The target was the bacterial Stage V sporulation protein S.

Target sequence: MEILKVSSKSNPNKVAGAIAGVISKNEQVELQAIGAGAVNQAVKAVAIASRFLREQGTKVYMVPGFVEIQIGEEMRTGITIKIVSEKDEIK

Starting antibody Fv, with heavy (H:) and light (L:) chains each numbered sequentially: VH: QVQLVQSGAEVKKPGASVKVSCKAFGYPVIFSSIHWVRQAPGQGLEWVGWINFGDGKTRYAQKFQGRVTMTRDTSISTAYMELSRLRSDDTAVYYCARDAYYGGADILDYWGQGTMVTVSS VL: DIQMTQSPSSVSASVGDRVTIACQASQSIDDFLNWYQQRPGKAPQLLIYKASNLQSGVPSRFSGSGSGTDFTLTINSLQPEDFATYYCQQNKDEPWTFGGGTKLEIK

Here is the predicted structure of the unmutated complex.
């Protein structure tokens, strides 16, 4: 399981490349984002990766969830995005 | 497998411009940025800036702002750096390097062979 | 700008020695610190990313440690091919900055 932390400053194309790389190795990936801006970048990254992977014969789905993250003395609720992949049955 | 191949050495006079190319092989370029880093003879490494292949965004170090322009052509997987109003202290080897995102950070994992730019009267 | 200070500027050591190179940032960079090796006439090559992670294909005799402002590159059991200049580099904030380099000479 590869964990990718996404911020509001993350570039969706670069994060998409990380997603595609992990999925292409038949490994699992989860994105973690705190705050609306970070979630927006994470979802954009999934969309970019999905288009690329679909052209390679792989469908991807995103499954959202919550994660509690301690930052200093506060607990912050983050969003998780687990990527589930499904390869075409050829050969 | 991943490879960055740069254009050849250039000799320029002060006041001229130079355009260096960096062609990428072996990976989907739309997922990466290309950074440019220079090294004057006998000196350390100096970051010039980056261009993102996917969206064309750029960032330049302030000392180069106004003199550097970075472009890319995704159809031939090539990034370019153009430096104008050259002066003798721009003499350096100019490297391109791939910015890959992993481990939660942007990492310069593969570098081009370098392009020597000599600025002399 | 974040200044990166490397020490020593050069070191001379024998094959089999343990060498330690220090890198200090002018402000906290968390673990956003990378190490590169540059052989004479060659491009830099990534050794270590995010302070302590070994890049694929790098021998296990290389290790990195530190966080915040103080970082260390360690080479255990020095080999002849380790003759090179080593640079630290921060990627916490732009402009990205490099240390001045440490030239490792093999006796």
């Amino acid at each position: 399981m590869e964990i990718l932390k996404v911020s509001s400053k993350s570039n969706p194309n670069k994060v998409a490349g990380a997603i595609a790389g992990v999925i292409s190795k038949n490994e699992q990936v989860e994105l973690q984002a705190i705050g609306a801006g970070a979630v927006n970048q994470a979802v954009k990254a999934v969309a970019i990766a999905s288009r690329f992977l679909r052209e390679q014969g792989t469908k991807v789905y995103m499954v959202p969830g919550f994660v509690e993250i301690q930052i200093g003395e506060e607990m912050r609720t983050g969003i998780t995005i687990k990527i589930v992949s499904e390869k075409d049955e050829i050969k | 497998q991943v490879q960055l191949v740069q254009s050849g050495a250039e000799v320029k006079k002060p006041g001229a411009s130079v355009k260096v190319s960096c062609k990428a092989f072996g990976y989907p370029v739309i997922f990466s940025s290309i950074h440019w880093v220079r090294q004057a003879p006998g000196q350390g490494l100096e970051w010039v800036g980056w261009i993102n292949f996917g969206d064309g965004k750029t960032r330049y170090a302030q000392k180069f702002q106004g003199r550097v322009t970075m472009t890319r052509d995704t159809s031939i997987s090539t990034a370019y750096m153009e430096l104008s109003r050259l002066r003798s202290d721009d003499t350096a080897v100019y490297y391109c390097a791939r910015d890959a995102y992993y481990g939660g950070a942007d990492i310069l994992d593969y570098w081009g062979q370098g392009t020597m730019v000599t600025v002399s009267s | 700008d974040i200044q990166m200070t490397q020490s020593p500027s050069s070191v001379s050591a024998s094959v089999g020695d343990r060498v330690t190179i220090a890198c200090q940032a002018s402000q906290s960079i968390d673990d956003f610190l990378n190490w590169y090796q540059q052989r004479p006439g060659k491009a830099p090559q990534l050794l270590i990313y995010k302070a302590s992670n070994l890049q694929s294909g790098v021998p296990s005799r290389f290790s990195g440690s530190g966080s915040g402002t103080d970082f260390t590159l360690t080479i255990n059991s020095l080999q002849p091919e380790d003759f090179a200049t080593y640079y630290c580099q921060q990627n916490k904030d732009e402009p990205w900055t490099f240390g001045g380099g440490t030239k490792l000479e093999i006796k």

All structures and outcomes below were computed, and none was measured experimentally.

## Variant 1

H:Asn52His in CDR-H2 was paired with H:Asp99Phe in CDR-H3. The asparagine had hydrogen-bonded to target Asn11, and the aspartate had formed a salt bridge with target Lys14. This form was predicted to perform worse than the starting design, which remained the reference. It could not be placed reliably on the target. Removing a charge partner of the lysine was a plausible cause, although the swaps were not separated.

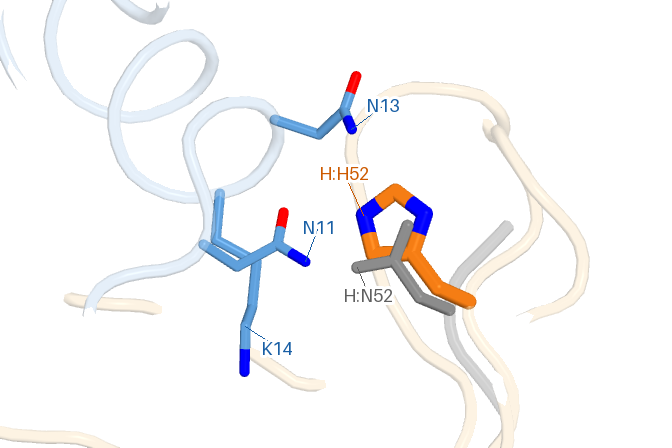
H:Asn52His laid onto the reference pose, with the old side chain gray, the new one orange, and target Asn11, Asn13 and Lys14 blue. Throughout, dashed lines are the polar contacts of just the one model drawn; the text follows the consensus of the predictions, so the two can differ.

## Variant 2

H:Gly54Ala in CDR-H2 and H:Gly104Ser in CDR-H3 replaced two glycines, the first grazing target Asn13 and the second lacking any stable contact. The pair was judged a gain for predicted binding and became the reference. H:Ala54 packed against target Asn13 and H:Ser104 hydrogen-bonded to the target Lys5 backbone, while H:Asn52 and H:Asp55 lost their bonds to target Asn11. Either small side chain may have helped by filling a gap or steadying its loop.

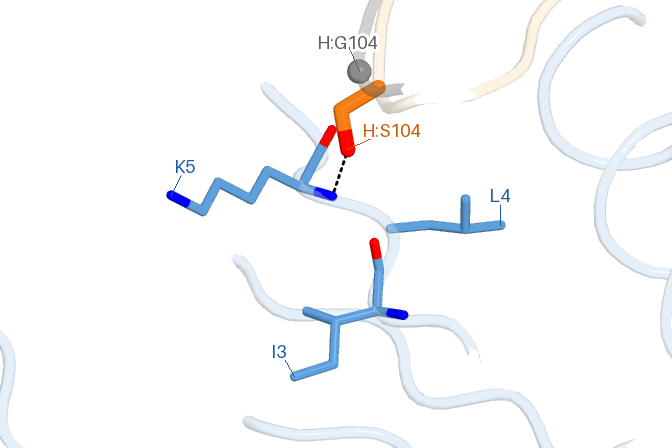
H:Gly104Ser beside target Ile3, Leu4 and Lys5.

## Variant 3

H:Tyr102Arg changed a CDR-H3 residue that made no lasting contact with the target. The swap yielded a tighter predicted binder and was carried forward. The arginine made no lasting contact either, so the contacts did not explain the gain.

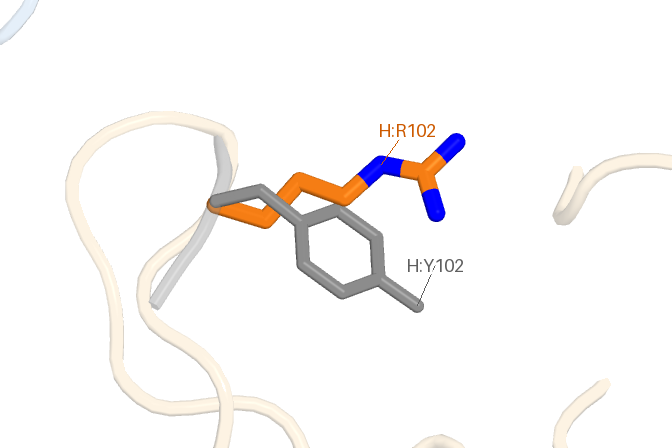
H:Tyr102Arg, with no target residue near enough to draw.

## Variant 4

H:Asn52Asp was combined with H:Ser104Gly. The asparagine had only brushed target Asn11, whereas the serine had rested on target Lys5 and bonded to its backbone. With these swaps, the complex was expected to form less readily. H:Asp52 gained a hydrogen bond to target Asn11, as did H:Ser33 to target Lys14, but H:Gly104 scarcely reached target Lys5 and H:Tyr101 left target Ala18. The losses apparently outweighed the new bonds.

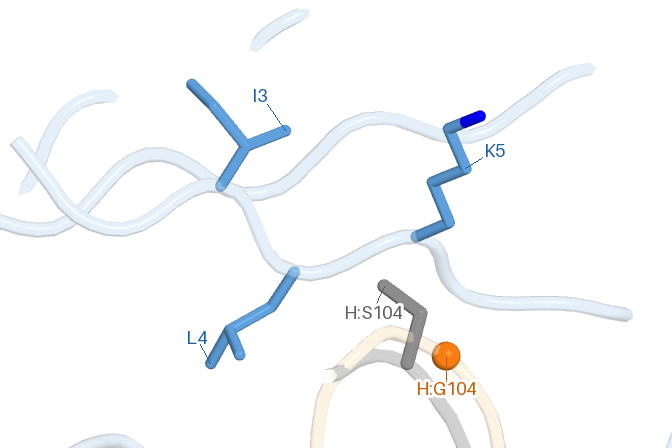
H:Ser104Gly near target Ile3, Leu4 and Lys5.

## Variant 5

H:Ser104Tyr and H:Asp106Ile, both in CDR-H3, replaced the serine bonded to target Lys5 and an aspartate salt-bridged to target Lys14. Modelled binding was far worse than that of the reference. Each new side chain packed against its predecessor's partner without the polar bond. H:Ser33 gained a hydrogen bond to target Lys14 and H:Tyr101 reached target Leu4, but these contacts seemed a poor substitute for the two lost interactions.

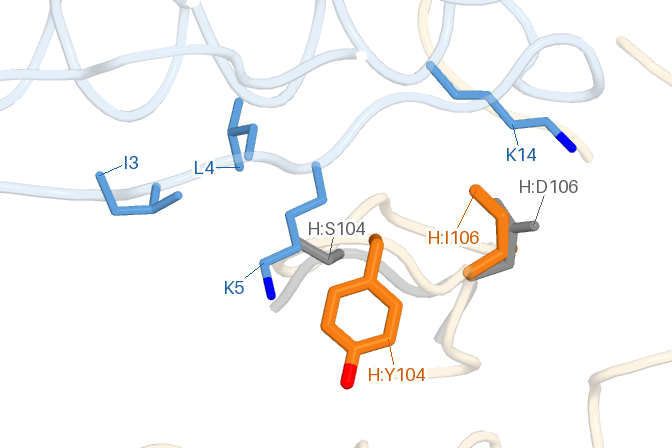
H:Ser104Tyr and H:Asp106Ile with target Ile3, Leu4, Lys5 and Lys14.

## Variant 6

H:Asp99Tyr replaced an aspartate that lay against target Lys14 and paired with its charge. The prediction was a large impairment. No dependable pose emerged, probably because a bulky, neutral ring could neither fit the same space nor balance the lysine's charge.

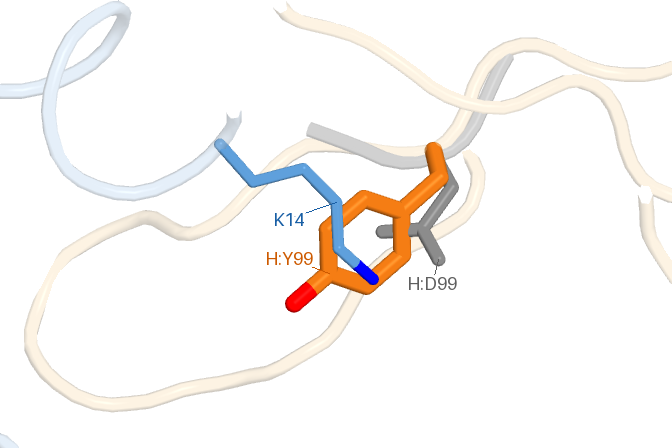
H:Asp99Tyr laid onto the reference pose beside target Lys14.

## Variant 7

H:Ser33Trp in CDR-H1 and H:Asn52Glu enlarged residues that had lightly touched target Lys14 and Asn11, respectively. This form performed worse than the reference in the prediction. The tryptophan packed against both target residues, while the glutamate grazed target Asn13. Backbone hydrogen bonds appeared from H:Ile30 to target Asn13 and from H:Gly103 to target Lys5. However, H:Ser104 lost its hydrogen bond, and H:Phe31 and H:Ala54 left target Ala20 and Asn13, respectively. The added bulk may have shifted the loops.

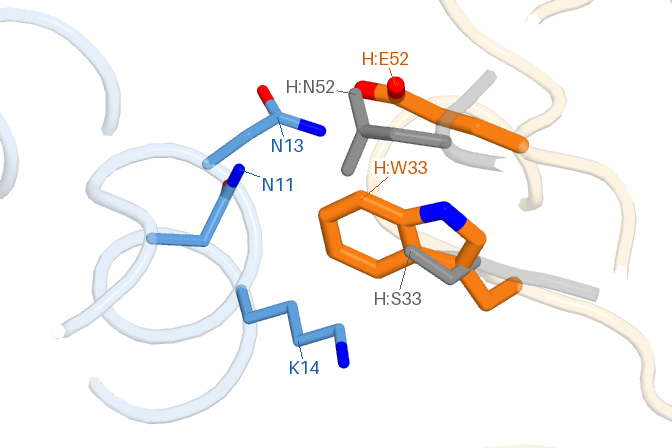
H:Ser33Trp and H:Asn52Glu with target Asn11, Asn13 and Lys14.

## Variant 8

H:Ser104Gly alone removed the side chain that lay against target Lys5 and its backbone. This amounted to a large loss for predicted binding. The glycine only skimmed target Leu4 and Lys5, without the hydrogen bond, and H:Phe31 left target Ala20. Serine likely helped hold the loop against the target strand. The milder decline in variant 4 suggested that H:Asn52Asp had partly compensated there.

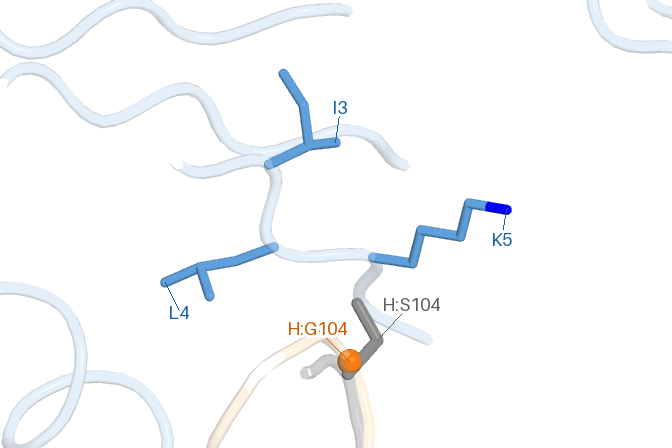
H:Ser104Gly alongside target Ile3, Leu4 and Lys5.

## Variant 9

H:Phe31Thr replaced a CDR-H1 ring that covered target Ala16, Gly17, Ala20 and Phe52, all in helices. The swap made the Fv a far looser predicted binder. Threonine touched target Asn13, Gly17 and Phe52 but neither alanine, and H:Ser104 stopped packing against target Lys5. The small helical residues probably left a shallow nonpolar surface too broad for threonine to cover.

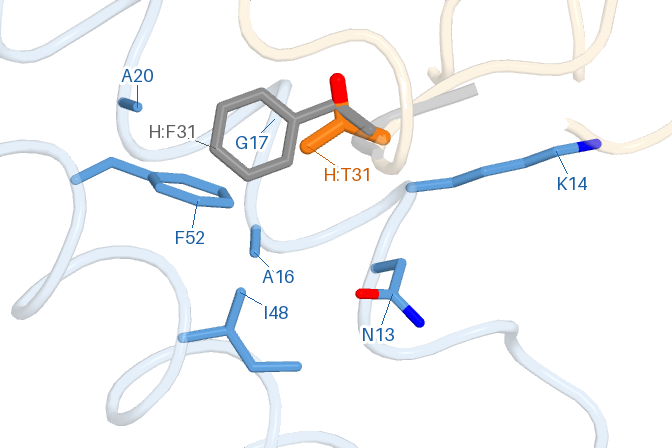
H:Phe31Thr with target Asn13, Ala16, Gly17, Ala20 and Phe52.

## Variant 10

H:Phe31Glu put an acid in place of the ring on that same helical patch. After this swap, the complex was expected to form far less readily. No reliable pose was obtained, consistent with the cost of burying a charge against nonpolar residues.

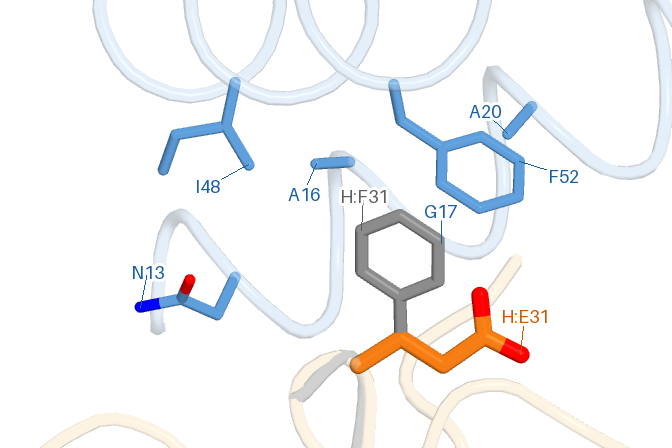
H:Phe31Glu laid onto the reference pose near target Ala16, Gly17, Ala20 and Phe52.

## Variant 11

H:Asp55Lys reversed the charge of a CDR-H2 residue with no persistent target contact in the reference. Computed binding was worse after the swap. The lysine also found no partner. Elsewhere, H:Ile30 and H:Phe31 engaged target Asn13 and H:Tyr101 bonded to target Ser10, while H:Ala54 lost its packing, H:Ser104 lost its hydrogen bond and H:Phe31 left target Ala20. The effect thus appeared indirect.

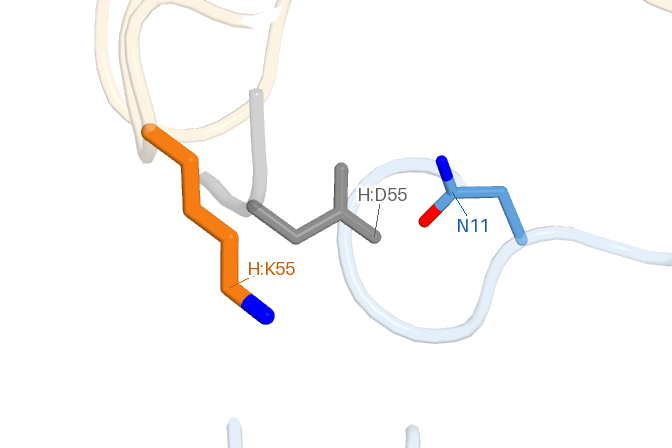
H:Asp55Lys near target Asn11.

## Variant 12

H:Phe31Asp and H:Ser104Met replaced the ring on the target's helical patch and the serine bonded to target Lys5. The modelled result was a severe impairment. The binding geometry was too uncertain to assign contacts. Charge on the nonpolar patch, loss of the serine hydroxyl, or both could have been responsible.

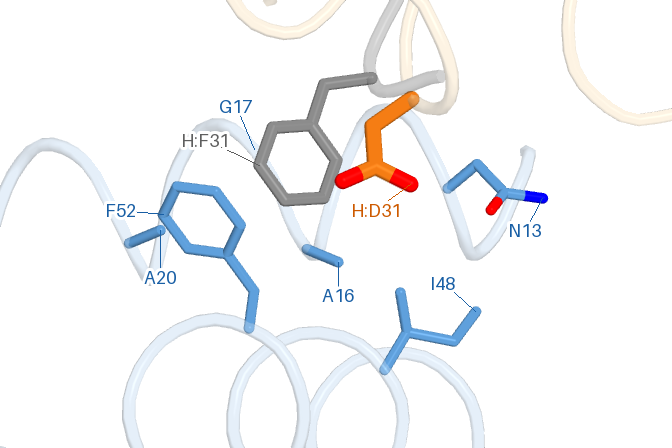
H:Phe31Asp laid onto the reference pose near target Ala16, Gly17, Ala20 and Phe52.

## Variant 13

H:Asp55His exchanged the aspartate that lacked a steady target partner for a largely neutral ring. Against the target, this form was predicted to perform worse than the reference. Histidine brushed target Asn11, and H:Tyr101 lost contact with target Ala18. Together with variant 11, this suggested that the negative charge was useful here, although no direct contact showed why.

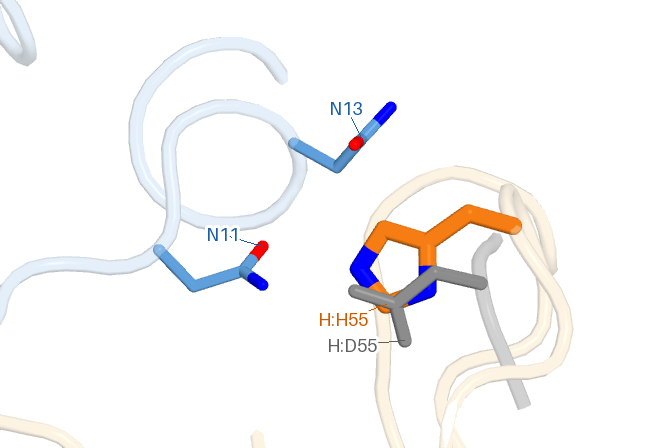
H:Asp55His near target Asn11 and Asn13.

## Variant 14

H:Tyr101Ala truncated a CDR-H3 residue that packed against target Lys14, Val15 and Ala18 and hydrogen-bonded to the target Lys5 backbone. It registered as a large loss for predicted binding. The variant had no trustworthy pose. A methyl group probably could not fill the space the ring had occupied between the target's strand and helix.

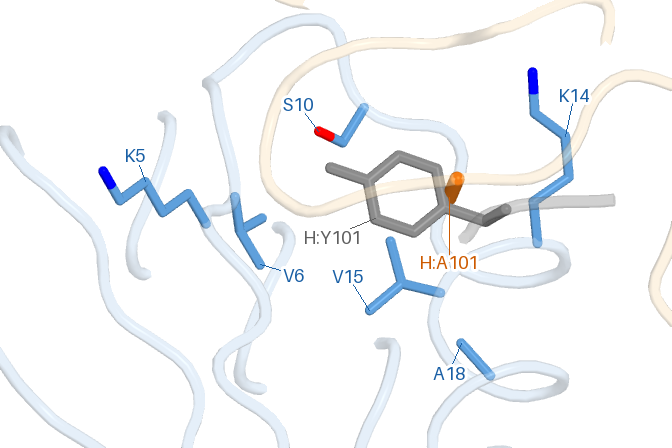
H:Tyr101Ala with target Lys5, Lys14, Val15 and Ala18.

## Variant 15

H:Asp99Trp placed an indole where the aspartate had formed its salt bridge with target Lys14. The swap gave a far looser predicted binder than the reference. As with phenylalanine and tyrosine here, the complex could not be modelled with confidence, pointing to lost charge pairing, crowding or both.

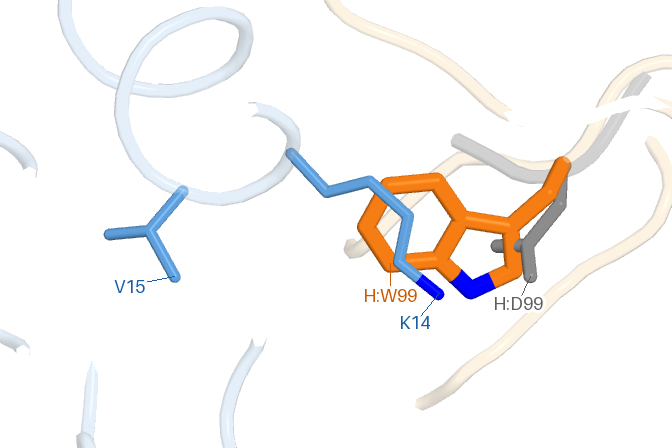
H:Asp99Trp laid onto the reference pose beside target Lys14 and Val15.

## Variant 16

H:Tyr101Phe removed only the hydroxyl from the residue that bonded to the target Lys5 backbone and lay against target Lys14, Val15 and Ala18. The complex was expected to form more readily, and this variant became the reference. Phenylalanine packed against target Leu4, Lys14 and Val15. Neither it nor H:Ser104 now hydrogen-bonded to target Lys5, but H:Gly103 did, backbone to backbone. The less polar ring may have settled closer to the leucine and let the loop meet the strand differently.

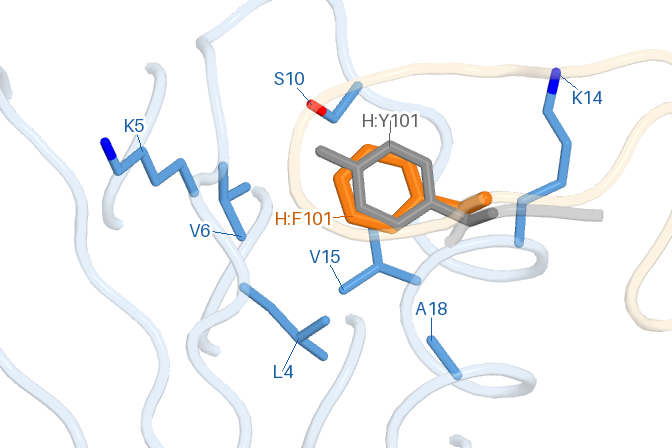
H:Tyr101Phe with target Leu4, Lys5, Lys14, Val15 and Ala18.

## Variant 17

H:Phe31Ile and H:Gly103Glu replaced the ring on the target's helical patch and the CDR-H3 glycine bonded to target Lys5. The computed outcome was a large impairment. No reliable pose was found. Branched isoleucine may have fitted the patch poorly, or glutamate may have distorted the loop, but neither swap was tested alone.

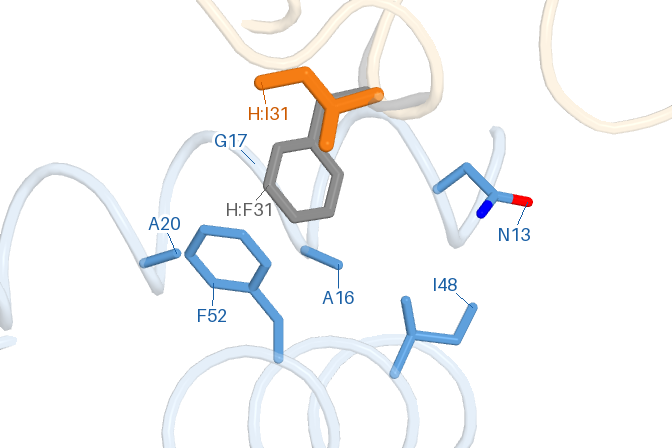
H:Phe31Ile laid onto the reference pose near target Ala16, Gly17, Ala20 and Phe52.

## Final design and target preferences

Variant 16 was the best overall, carrying H:Gly54Ala, H:Tyr101Phe, H:Tyr102Arg and H:Gly104Ser. Its predicted binding was far better than that of the starting design, and its interface was modelled with moderate confidence.

Final sequence: VH: QVQLVQSGAEVKKPGASVKVSCKAFGYPVIFSSIHWVRQAPGQGLEWVGWINFADGKTRYAQKFQGRVTMTRDTSISTAYMELSRLRSDDTAVYYCARDAFRGSADILDYWGQGTMVTVSS VL: DIQMTQSPSSVSASVGDRVTIACQASQSIDDFLNWYQQRPGKAPQLLIYKASNLQSGVPSRFSGSGSGTDFTLTINSLQPEDFATYYCQQNKDEPWTFGGGTKLEIK

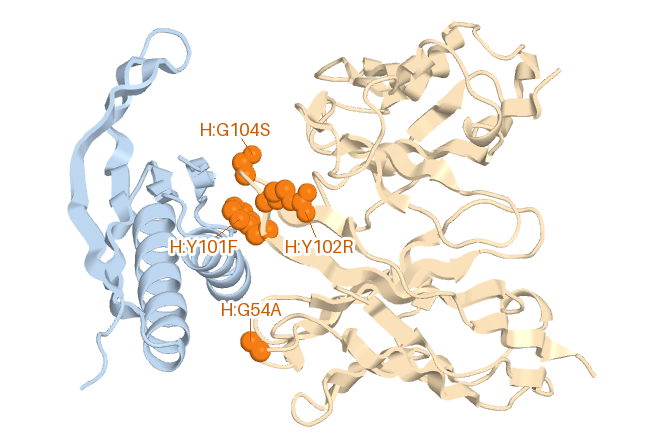
The whole final complex, with the target pale blue, the binder pale orange and the side chains that differ from the start as orange spheres.

The predictions favored a heavy-chain interface built on aromatic packing and charge pairing. H:Phe31 covered the nonpolar patch of target Ala16, Gly17, Ala20 and Phe52, with H:Pro28 also against target Phe52. H:Phe101 sat among target Leu4, Lys14 and Val15, where it was preferred to tyrosine. The short acids H:Asp99 and H:Asp106 both paired with target Lys14.

Around these anchors, the predictions favored small residues: H:Ala54 against target Asn13, and H:Gly103 and H:Ser104 along target Lys5, although only the serine's contribution was isolated. H:Arg102 and H:Asp55 were preferred without steady contacts. The swaps to avoid, by these predictions, were small polar or acidic residues at H:31, aromatic bulk at H:99, loss of the ring at H:101, glycine at H:104, and lysine or histidine at H:55. Large side chains at H:104 and isoleucine at H:106 also fared poorly, but were seen only in paired swaps.